# Designing a minibinder against acylphosphatase

The site on this target, an acylphosphatase from a bilaterian animal, poses a problem of mixed chemistry. An exposed phenylalanine lies among lysine and arginine side chains, beside a glycine-containing loop. A binder has to cover a greasy ring while accommodating the positive charges and polar backbone around it. All structures and binding effects described here are predictions, and nothing has been measured.

Target sequence: MLCHFSIPCVSDSMATGSGNVGSKETTNVSFVSCDFEVFGTVQGVFFRKHTQKEATKLNLVGWVKNASSGTVQGHMEGRKDNINKMKTWLRTTGSPKSKITKADFSNEKTITQLNGTSFNVNK

Starting binder sequence: MKKIIKLRDEHKKEIDPEGNPELIKAFKKFYDHIEKEKKLNKFDEDKALKFRDDVEKVYGDNFPAKSLLDDIFDELEDLLLEKEEEEEEEED

Predicted structure:
């Protein structure tokens, strides 16, 4: 009688595979990568400095530079919500003395890993 | 880059192509102010923009030295960014 004590029986309820944390290990983190070009009175008004500060505040990585054409060009990557906020800032706000006539965005794509750790000002 | 921040004879000709010595005097005071703030390691962006605004109020948006002023402010921006990086590195 006692020698046939029940083996620790794996009940059928254990066979349900308690779909635990492991099945959620696949990350859903995605970022947006985007290029921009801003037109107007955007050079000589500290636009690059203010762009860096705003992008850093929004946890974006990338870079900004003054183009020889008179525009400001750059690249930004980050979470979609923050990219959208930055697009609005680049269209409507900029630095205090800037006058933005338009902002173009191109090469927008979804990426899974940021290509950098900071937002830099380039010459 | 510091060539543009420092007032030179070629800049004076660009600023005063029609004999406007008051514009030359204004730029010289501005250059002297920038030099003092570099030594004090504090720079007021608003004061620099006010100088630009004051020049444009007197001479309009299309004065002869506008391109030079744009270049000066671009180099000033580069200098400010370089100073901020140096200060952060020295602290840590």
């Amino acid at each position: 009688m006692l020698c046939h004590f029940s083996i620790p029986c794996v009940s059928d309820s254990m066979a349900t595979g308690s779909g635990n944390v492991g099945s959620k290990e696949t990350t859903n983190v995605s970022f947006v990568s985007c290029d921009f070009e801003v037109f107007g009175t955007v050079q000589g008004v500290f636009f690059r400095k203010h762009t860096q500060k705003e992008a850093t505040k929004l946890n974006l990585v990338g870079w900004v530079k003054n183009a020889s054409s008179g525009t400001v060009q750059g690249h930004m990557e980050g979470r979609k919500d923050n990219i959208n906020k930055m697009k609005t800032w680049l269209r409507t706000t900029g630095s205090p003395k800037s006058k933005i006539t338009k902002a173009d965005f191109s090469n927008e794509k979804t990426i899974t890993q940021l290509n950098g750790t900071s937002f830099n000002v380039n010459k | 880059m510091k060539k543009i921040i420092k007032l030179r004879d070629e800049h004076k000709k660009e600023i005063d192509p029609e004999g406007n010595p008051e514009l030359i005097k204004a730029f010289k005071k501005f250059y002297d102010h920038i030099e003092k703030e570099k030594k004090l390691n504090k720079f007021d962006e608003d004061k620099a923009l006010k100088f630009r605004d004051d020049v444009e109020k007197v001479y309009g948006d299309n004065f002869p030295a506008k391109s030079l002023l744009d270049d000066i402010f671009d180099e000033l921006e580069d200098l400010l960014l370089e100073k901020e990086e140096e200060e952060e590195e020295e602290e840590d």

The binder has 92 residues and meets the target with its third and fourth helices. Every swap is in the binder, and each variant is built on and compared with the baseline, the best design up to that point.

Variant 1. Glu45→Tyr/Asp74→Phe/Glu84→Asp changes three acids. Glu45 touches target Phe46, hydrogen-bonds to His50 and forms a salt bridge with Lys49. Asp74 hydrogen-bonds to target Asn66 and, through backbone, Arg48, while Glu84 also pairs with target Lys49. The variant ranks worse, and its binding mode is uncertain. Trading two charges for rings and shortening the third acid probably weakens the polar network, though the effects cannot be separated.

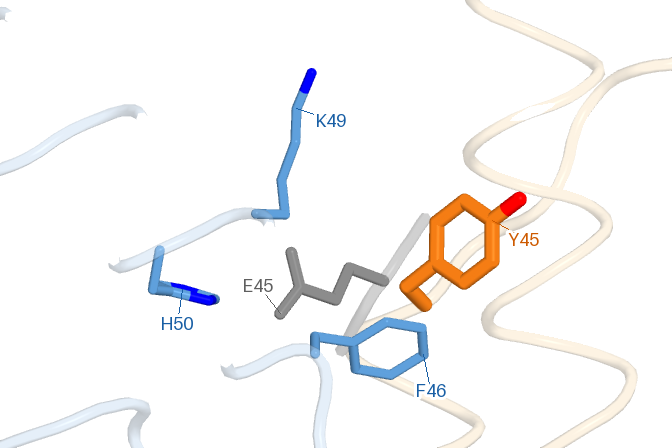
Glu45→Tyr is shown near target Phe46, Lys49 and His50, with the old side chain gray, the new one orange and target residues blue. Throughout, dashed lines are the polar contacts of just the one model drawn; the text goes by what most predictions agree on, which may be fewer bonds.

Variant 2. Lys2→Pro alters a loop residue at the binder's N-terminus that has no lasting contact with the target. The swap is predicted to be tolerated, ranking about level with the baseline, and is not kept. Proline makes no contact either, and its rigid backbone presumably matters little so near the chain's end.

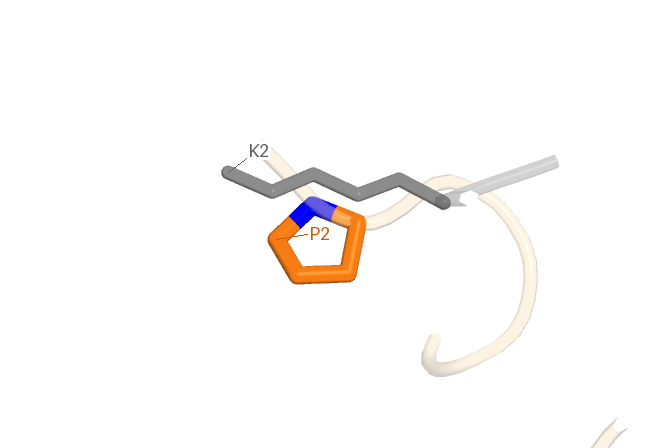
Lys2→Pro is shown, with no target residue near enough to draw.

Variant 3. Glu45→Asn/Glu77→Arg/Glu84→Asp changes three partners of target Lys49. Glu77, in helix 4, lies against target Phe46, Arg48 and Lys49, forms a salt bridge with Arg48 and hydrogen-bonds to the backbone of Phe47, Arg48 and Lys49. The combination is predicted to be severely damaging, and no reliable complex emerges. Backbone NH groups at the start of a helix are a natural seat for a carboxylate. Arginine probably cannot take that seat and would face like charges.

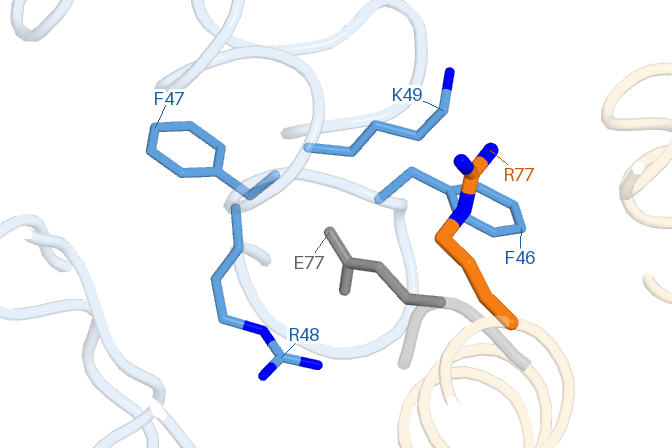
Glu77→Arg is overlaid on the baseline pose beside target Phe46, Phe47, Arg48 and Lys49.

Variant 4. Glu45→Lys/Glu77→Pro/Glu82→Lys replaces the two acids flanking target Phe46 and Lys49, along with Glu82, which has no consistent partner in this baseline. Predicted affinity falls sharply. The model cannot place the binder with confidence. Likely contributors are the loss of the backbone-binding carboxylate, a proline distorting helix 4, and added positive charge facing a basic site.

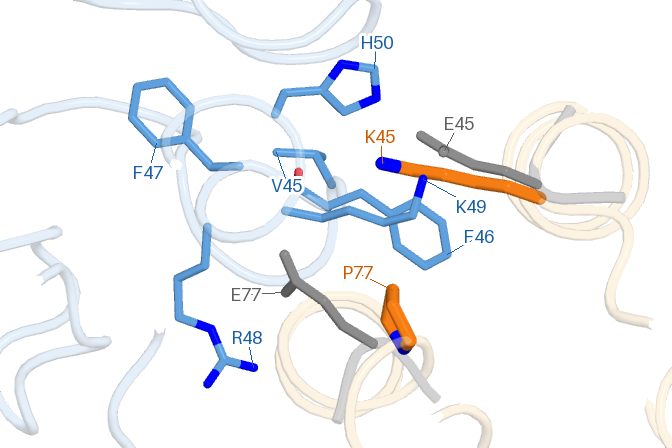
Glu77→Pro and Glu45→Lys are overlaid on the baseline pose near target Phe46, Arg48, Lys49 and His50.

Variant 5. Glu45→Lys/Phe73→Asn/Leu76→Ala changes three residues that touch target Phe46, with Phe73 also resting on target Gly44. This variant ranks far worse and has no dependable pose. Although Glu77 remains, the target's ring probably loses much of its nonpolar cover, and the new lysine may repel target Lys49.

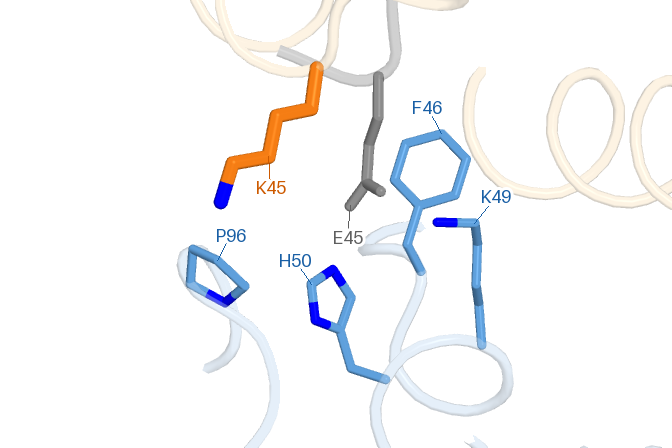
Glu45→Lys is overlaid on the baseline pose near target Phe46, Lys49, His50 and Pro96.

Variant 6. Leu49→Phe/Phe73→Ile/Glu77→Phe involves Leu49 of helix 3, which contacts target Val45, Phe46 and Lys97, plus the residues resting on target Gly44 and bonding to the target helix backbone. The result is expected to be a weaker binder, and its placement is unresolved. Phenylalanine cannot accept the hydrogen bonds that Glu77 does, and extra hydrophobic bulk seems not to compensate.

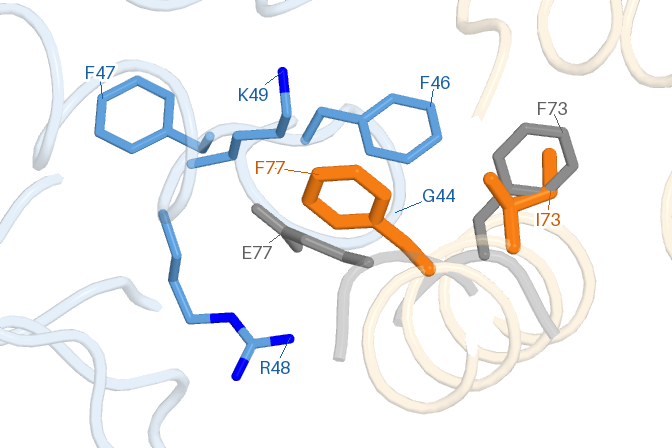
Glu77→Phe and Phe73→Ile are overlaid on the baseline pose beside target Gly44, Phe46, Phe47, Arg48 and Lys49.

Variant 7. Ser67→Lys/Phe73→Leu makes two changes in helix 4, where Ser67 has no regular target contact and Phe73 covers target Gly44 and Phe46. Predicted affinity rises, and both swaps enter the baseline. Lys67 stays clear of the target, while Leu73 rests on Gly44. Binder Arg52 gains a hydrogen bond to the target Gly44 backbone, and binder Asp70 now touches that glycine. In exchange, Leu76 loosens from target Phe46 and Glu77 loses its bond to target Phe47. The smaller leucine may let the target loop settle closer, but neither swap is tested alone.

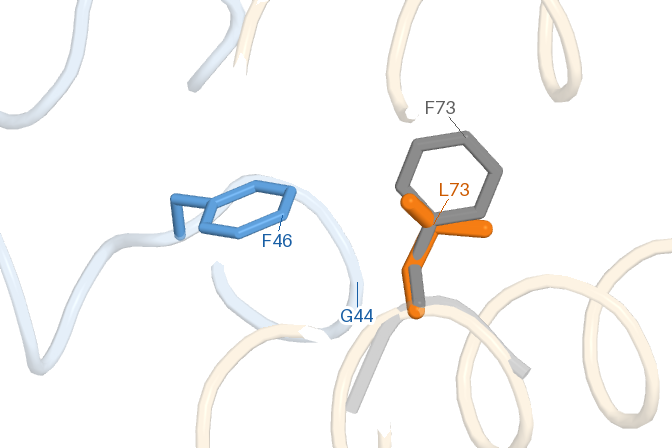
Phe73→Leu is shown beside target Gly44 and Phe46.

Variant 8. Asp78→Gly removes a helix 4 side chain that forms a salt bridge with target Arg48. The swap is predicted to be damaging. Glycine only grazes the arginine. Because this is a single change, the cost belongs to position 78, probably through the lost ion pair and perhaps through glycine's poor helix propensity.

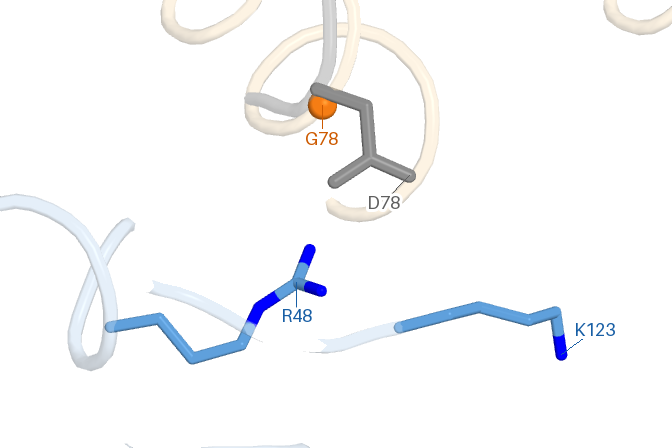
Asp78→Gly is shown near target Arg48 and Lys123.

Variant 9. Asp74→Asn/Leu76→Met/Glu86→Ala again works along helix 4. Asp74 hydrogen-bonds to target Gly44, Arg48 and Asn66, Leu76 now only brushes target Phe46, and Glu86 has no steady partner. The variant ranks better and becomes the baseline. Asn74 keeps those bonds and adds one to target Gln43, plausibly because an amide can donate as well as accept. Flexible Met76 reaches target Phe46, and Glu77 recovers its bond to the target Phe47 backbone. Ala86 makes no contact, and the credit remains shared.

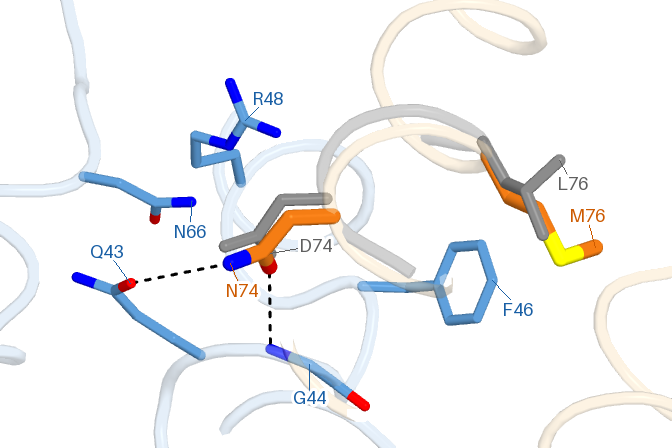
Asp74→Asn and Leu76→Met are shown with target Gln43, Gly44, Phe46, Arg48 and Asn66.

Variant 10. Gly19→Val/Lys29→Gln/Asp70→Ala changes a loop glycine and a helix 2 lysine, both away from the interface, and a helix 4 aspartate lying against target Gly44. It is expected to be a much weaker binder. Ala70 scarcely reaches that glycine and Arg52 loses its bond to it, although Leu80 gains contact with target Lys49. These shifts hardly explain so large a drop. Valine may strain a binder loop that needs glycine's freedom.

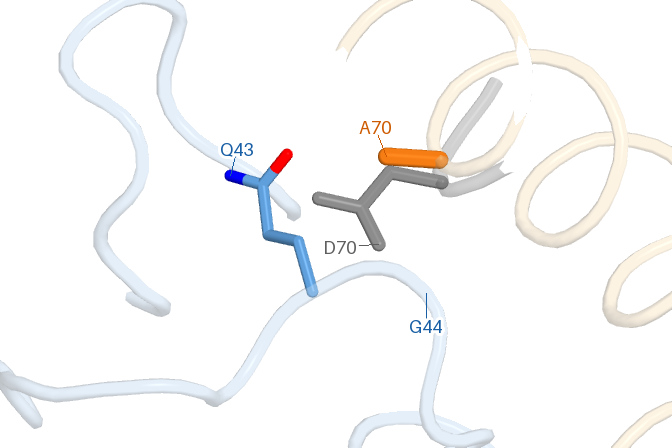
Asp70→Ala is shown near target Gln43 and Gly44.

Variant 11. Leu73→Ile/Asp78→Glu makes two conservative swaps. In this baseline Leu73 contacts target Gly44 and Phe46, while Asp78 pairs with target Arg48 and touches Lys123. Predicted affinity falls. Ile73 keeps both partners and Glu78 keeps the salt bridge, but the contact with target Lys123 disappears. Leu80 again picks up target Lys49. The longer acid may fit less well, or β-branched isoleucine may suit the helix less than leucine.

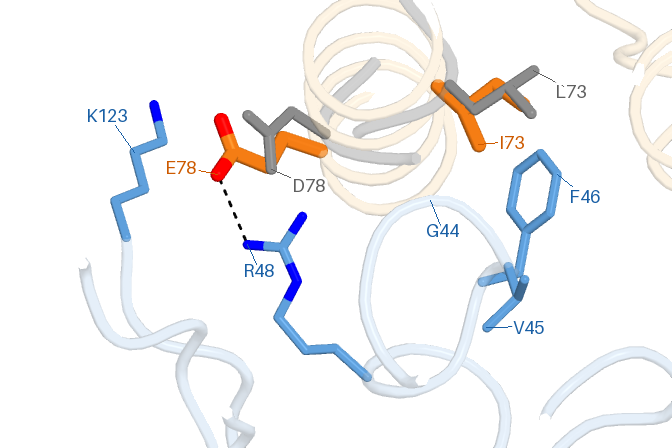
Leu73→Ile and Asp78→Glu are shown with target Gly44, Val45, Phe46, Arg48 and Lys123.

Variant 12. Asp32→Lys/Asp70→Ala reverses a helix 2 charge outside the interface and trims the side chain that meets target Gly44. The pair ranks worse than the baseline. Lys32 finds no target partner, Ala70 has only a glancing contact with the glycine, and Met76 comes away from target Phe46. Looser packing along helix 4 is a possible cause.

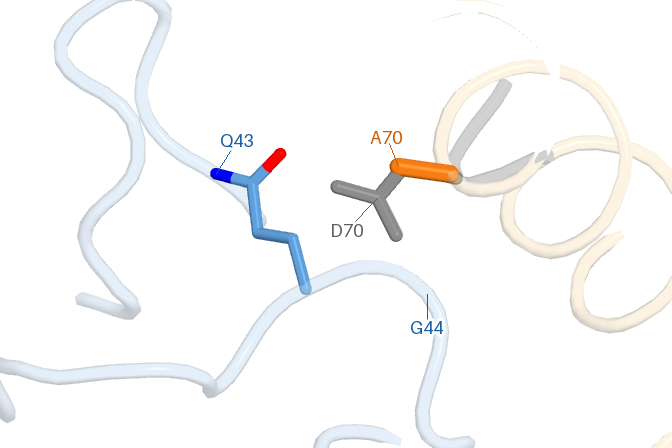
Asp70→Ala is drawn beside target Gln43 and Gly44.

Variant 13. Asp70→Ala alone changes the residue lying on target Gly44. On this baseline it is predicted to be damaging. Alanine just skims target Gln43 and Gly44, and Met76 again loses target Phe46. The swap could therefore account for variant 12 without help from Lys32. It falls short of the large drop in variant 10, which suggests that the distant swaps there added to the harm.

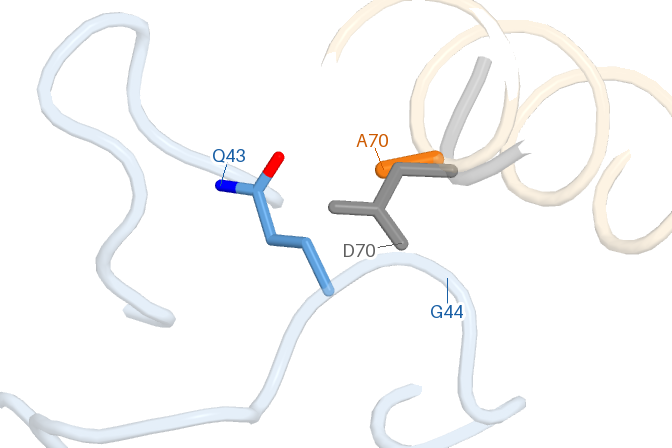
Target Gln43 and Gly44 are shown next to Asp70→Ala.

Variant 14. Leu49→Gln/Met76→Leu/Asp78→Leu changes two residues that contact target Phe46, with Leu49 also touching target Lys97, and the acid facing target Arg48 and Lys123. A weaker binder is expected. Gln49 retains both neighbors, Leu76 hardly reaches the target's ring, and Leu78 touches both basic residues without a salt bridge. Contact alone appears insufficient when a polar group takes over nonpolar packing and a hydrocarbon replaces a countercharge.

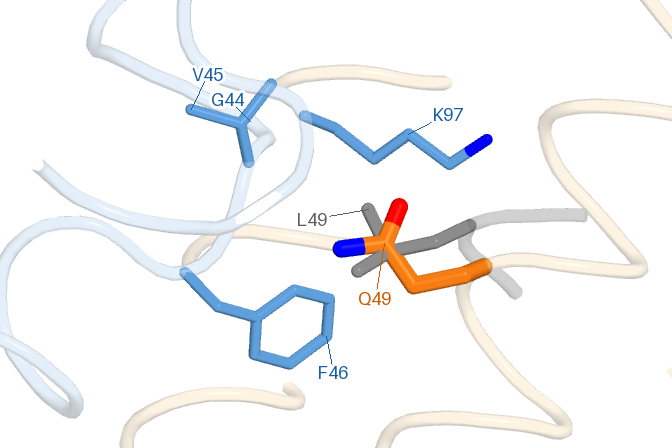
Leu49→Gln is shown with target Gly44, Val45, Phe46 and Lys97.

Variant 15. Glu56→Trp/Asp78→Ala/Glu82→Arg replaces three acids. Glu56 in helix 3 lightly touches target Lys99, Asp78 pairs with target Arg48, and Glu82 now forms a salt bridge with target Lys123. Predicted affinity falls steeply, leaving no trustworthy pose. Removing two ion pairs and putting arginine opposite a lysine probably spoils the charge match, though the tryptophan may also contribute.

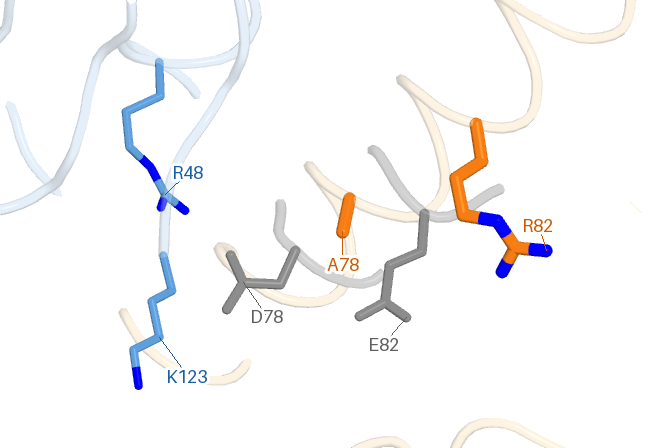
Asp78→Ala and Glu82→Arg are shown near target Arg48 and Lys123.

Variant 16. Ala48→Tyr/Arg52→Phe/Asp61→Arg alters helix 3 and the loop after it. Ala48 sits against target Phe46, Arg52 bonds to the target Gly44 backbone and touches Val45, and Asp61 pairs with target Lys99. The set is predicted to be highly damaging, and the binder's position becomes uncertain. Tyrosine may crowd a space that suits alanine, while the other swaps remove a hydrogen-bond donor and reverse a complementary charge.

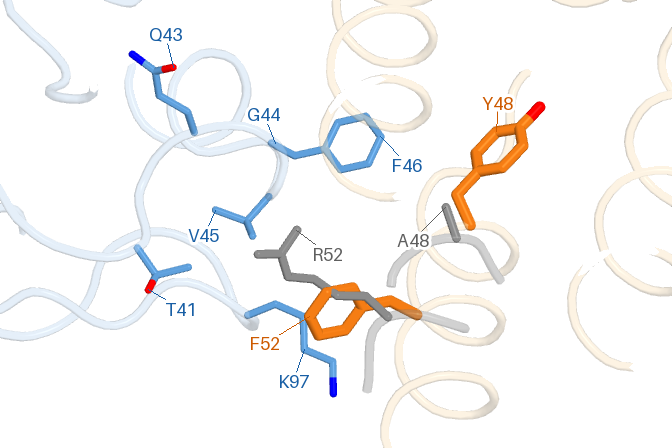
Arg52→Phe and Ala48→Tyr are shown near target Gln43, Gly44, Val45, Phe46 and Lys97.

Variant 17. Ile4→Trp/Ile5→Glu/Glu82→Asp changes two helix 1 residues with no stable target contact and shortens the acid paired with target Lys123. The combination is predicted to be advantageous, and all three swaps carry forward. Asp82 preserves the salt bridge, while Trp4 and Glu5 remain outside the interface. The contacts do not explain the gain, which could come from the binder's own fold or its more negative charge.

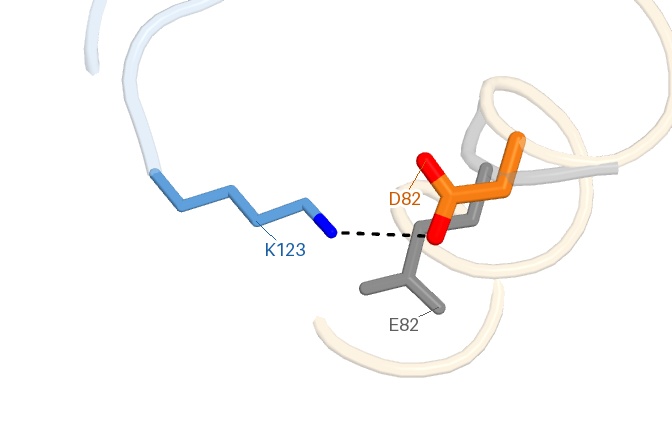
Glu82→Asp is shown beside target Lys123.

Variant 18. Lys66→Glu/Leu73→Ala changes a helix 4 lysine that grazes target Thr41 and the leucine resting on target Gly44. The variant ranks worse. Both new residues keep those contacts, but Asp61 loses its salt bridge with target Lys99 and Glu77 loses its bond to the target Phe47 backbone. Alanine may be too small to hold the binder in register, although the charge reversal could also be responsible.

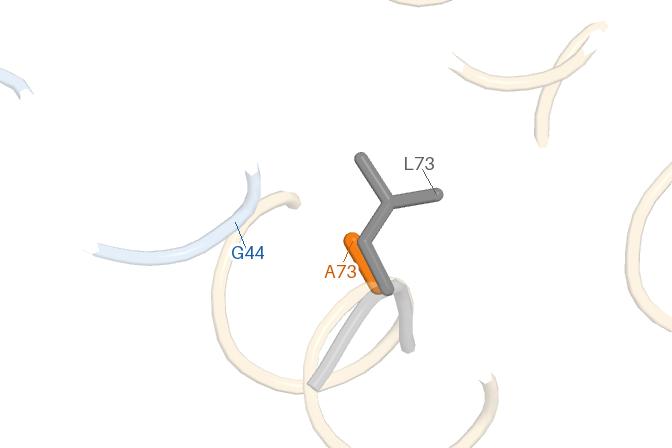
Leu73→Ala is shown beside target Gly44.

Variant 19. Asp70→Ala is applied to the baseline containing Trp4, Glu5 and Asp82, where Asp70 lies against target Gln43 and Gly44. This time predicted affinity rises, and the swap is kept. Ala70 touches both only faintly. Arg52 loses its contacts with target Gly44 and Val45, and Asp61 its salt bridge with target Lys99, so the contacts offer no explanation. The reversal from variant 13 suggests dependence on the rest of the sequence or variability in the prediction.

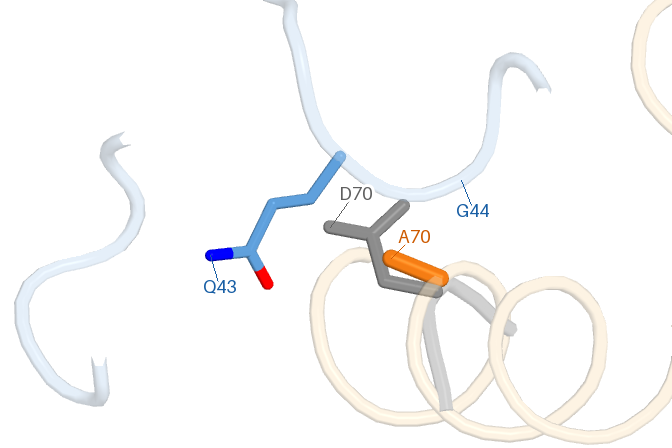
Asp70→Ala is shown with target Gln43 and Gly44.

Variant 19 is the best design overall. It ranks far better than the start and has a confidently predicted interface. It carries Ile4→Trp/Ile5→Glu/Ser67→Lys/Asp70→Ala/Phe73→Leu/Asp74→Asn/Leu76→Met/Glu82→Asp/Glu86→Ala.

Final binder sequence: MKKWEKLRDEHKKEIDPEGNPELIKAFKKFYDHIEKEKKLNKFDEDKALKFRDDVEKVYGDNFPAKKLLADILNEMEDLLLDKEEAEEEEED

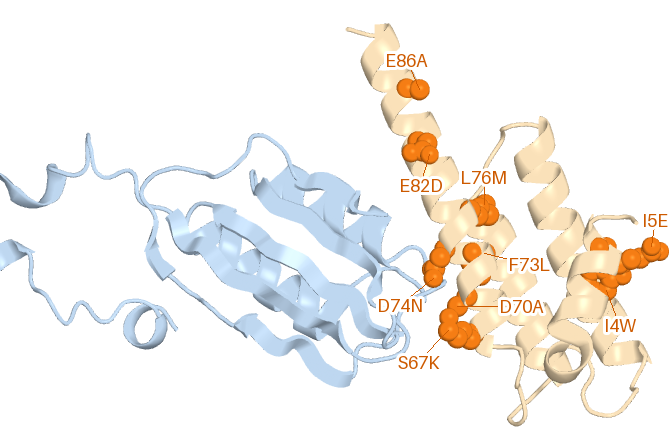
The whole final complex is shown with the target pale blue, the binder pale orange and side chains that differ from the start as orange spheres.

The predictions favor a nonpolar cradle for target Phe46, formed by a small residue at binder position 48 and flexible hydrophobic side chains in Leu49, Leu73, Met76 and Leu80. Binder Leu81 extends the packing to target Lys49 and Val121. Beside the target's Gln43 and Gly44 loop, the preferred designs have an amide, Asn74, which also reaches target Asn66.

Around this core, the predictions favor acids. Binder Glu77 engages the backbone of target Phe47 through Lys49 and pairs with Arg48. Binder Glu45 meets target Lys49 and His50, Asp78 meets target Arg48, Asp82 meets target Lys123, and Asp53 meets target Lys97. Every variant that replaces Glu45, Glu77 or Asp78 ranks worse, although only position 78 is tested alone.

The predictions argue against positive charge opposite these basic residues, aromatic rings in place of hydrogen-bonding acids, proline or glycine within the contacting helix, and stripping the cover from target Phe46. Most of these lessons rest on grouped swaps, and the preference at binder position 70 needs rechecking in each new sequence.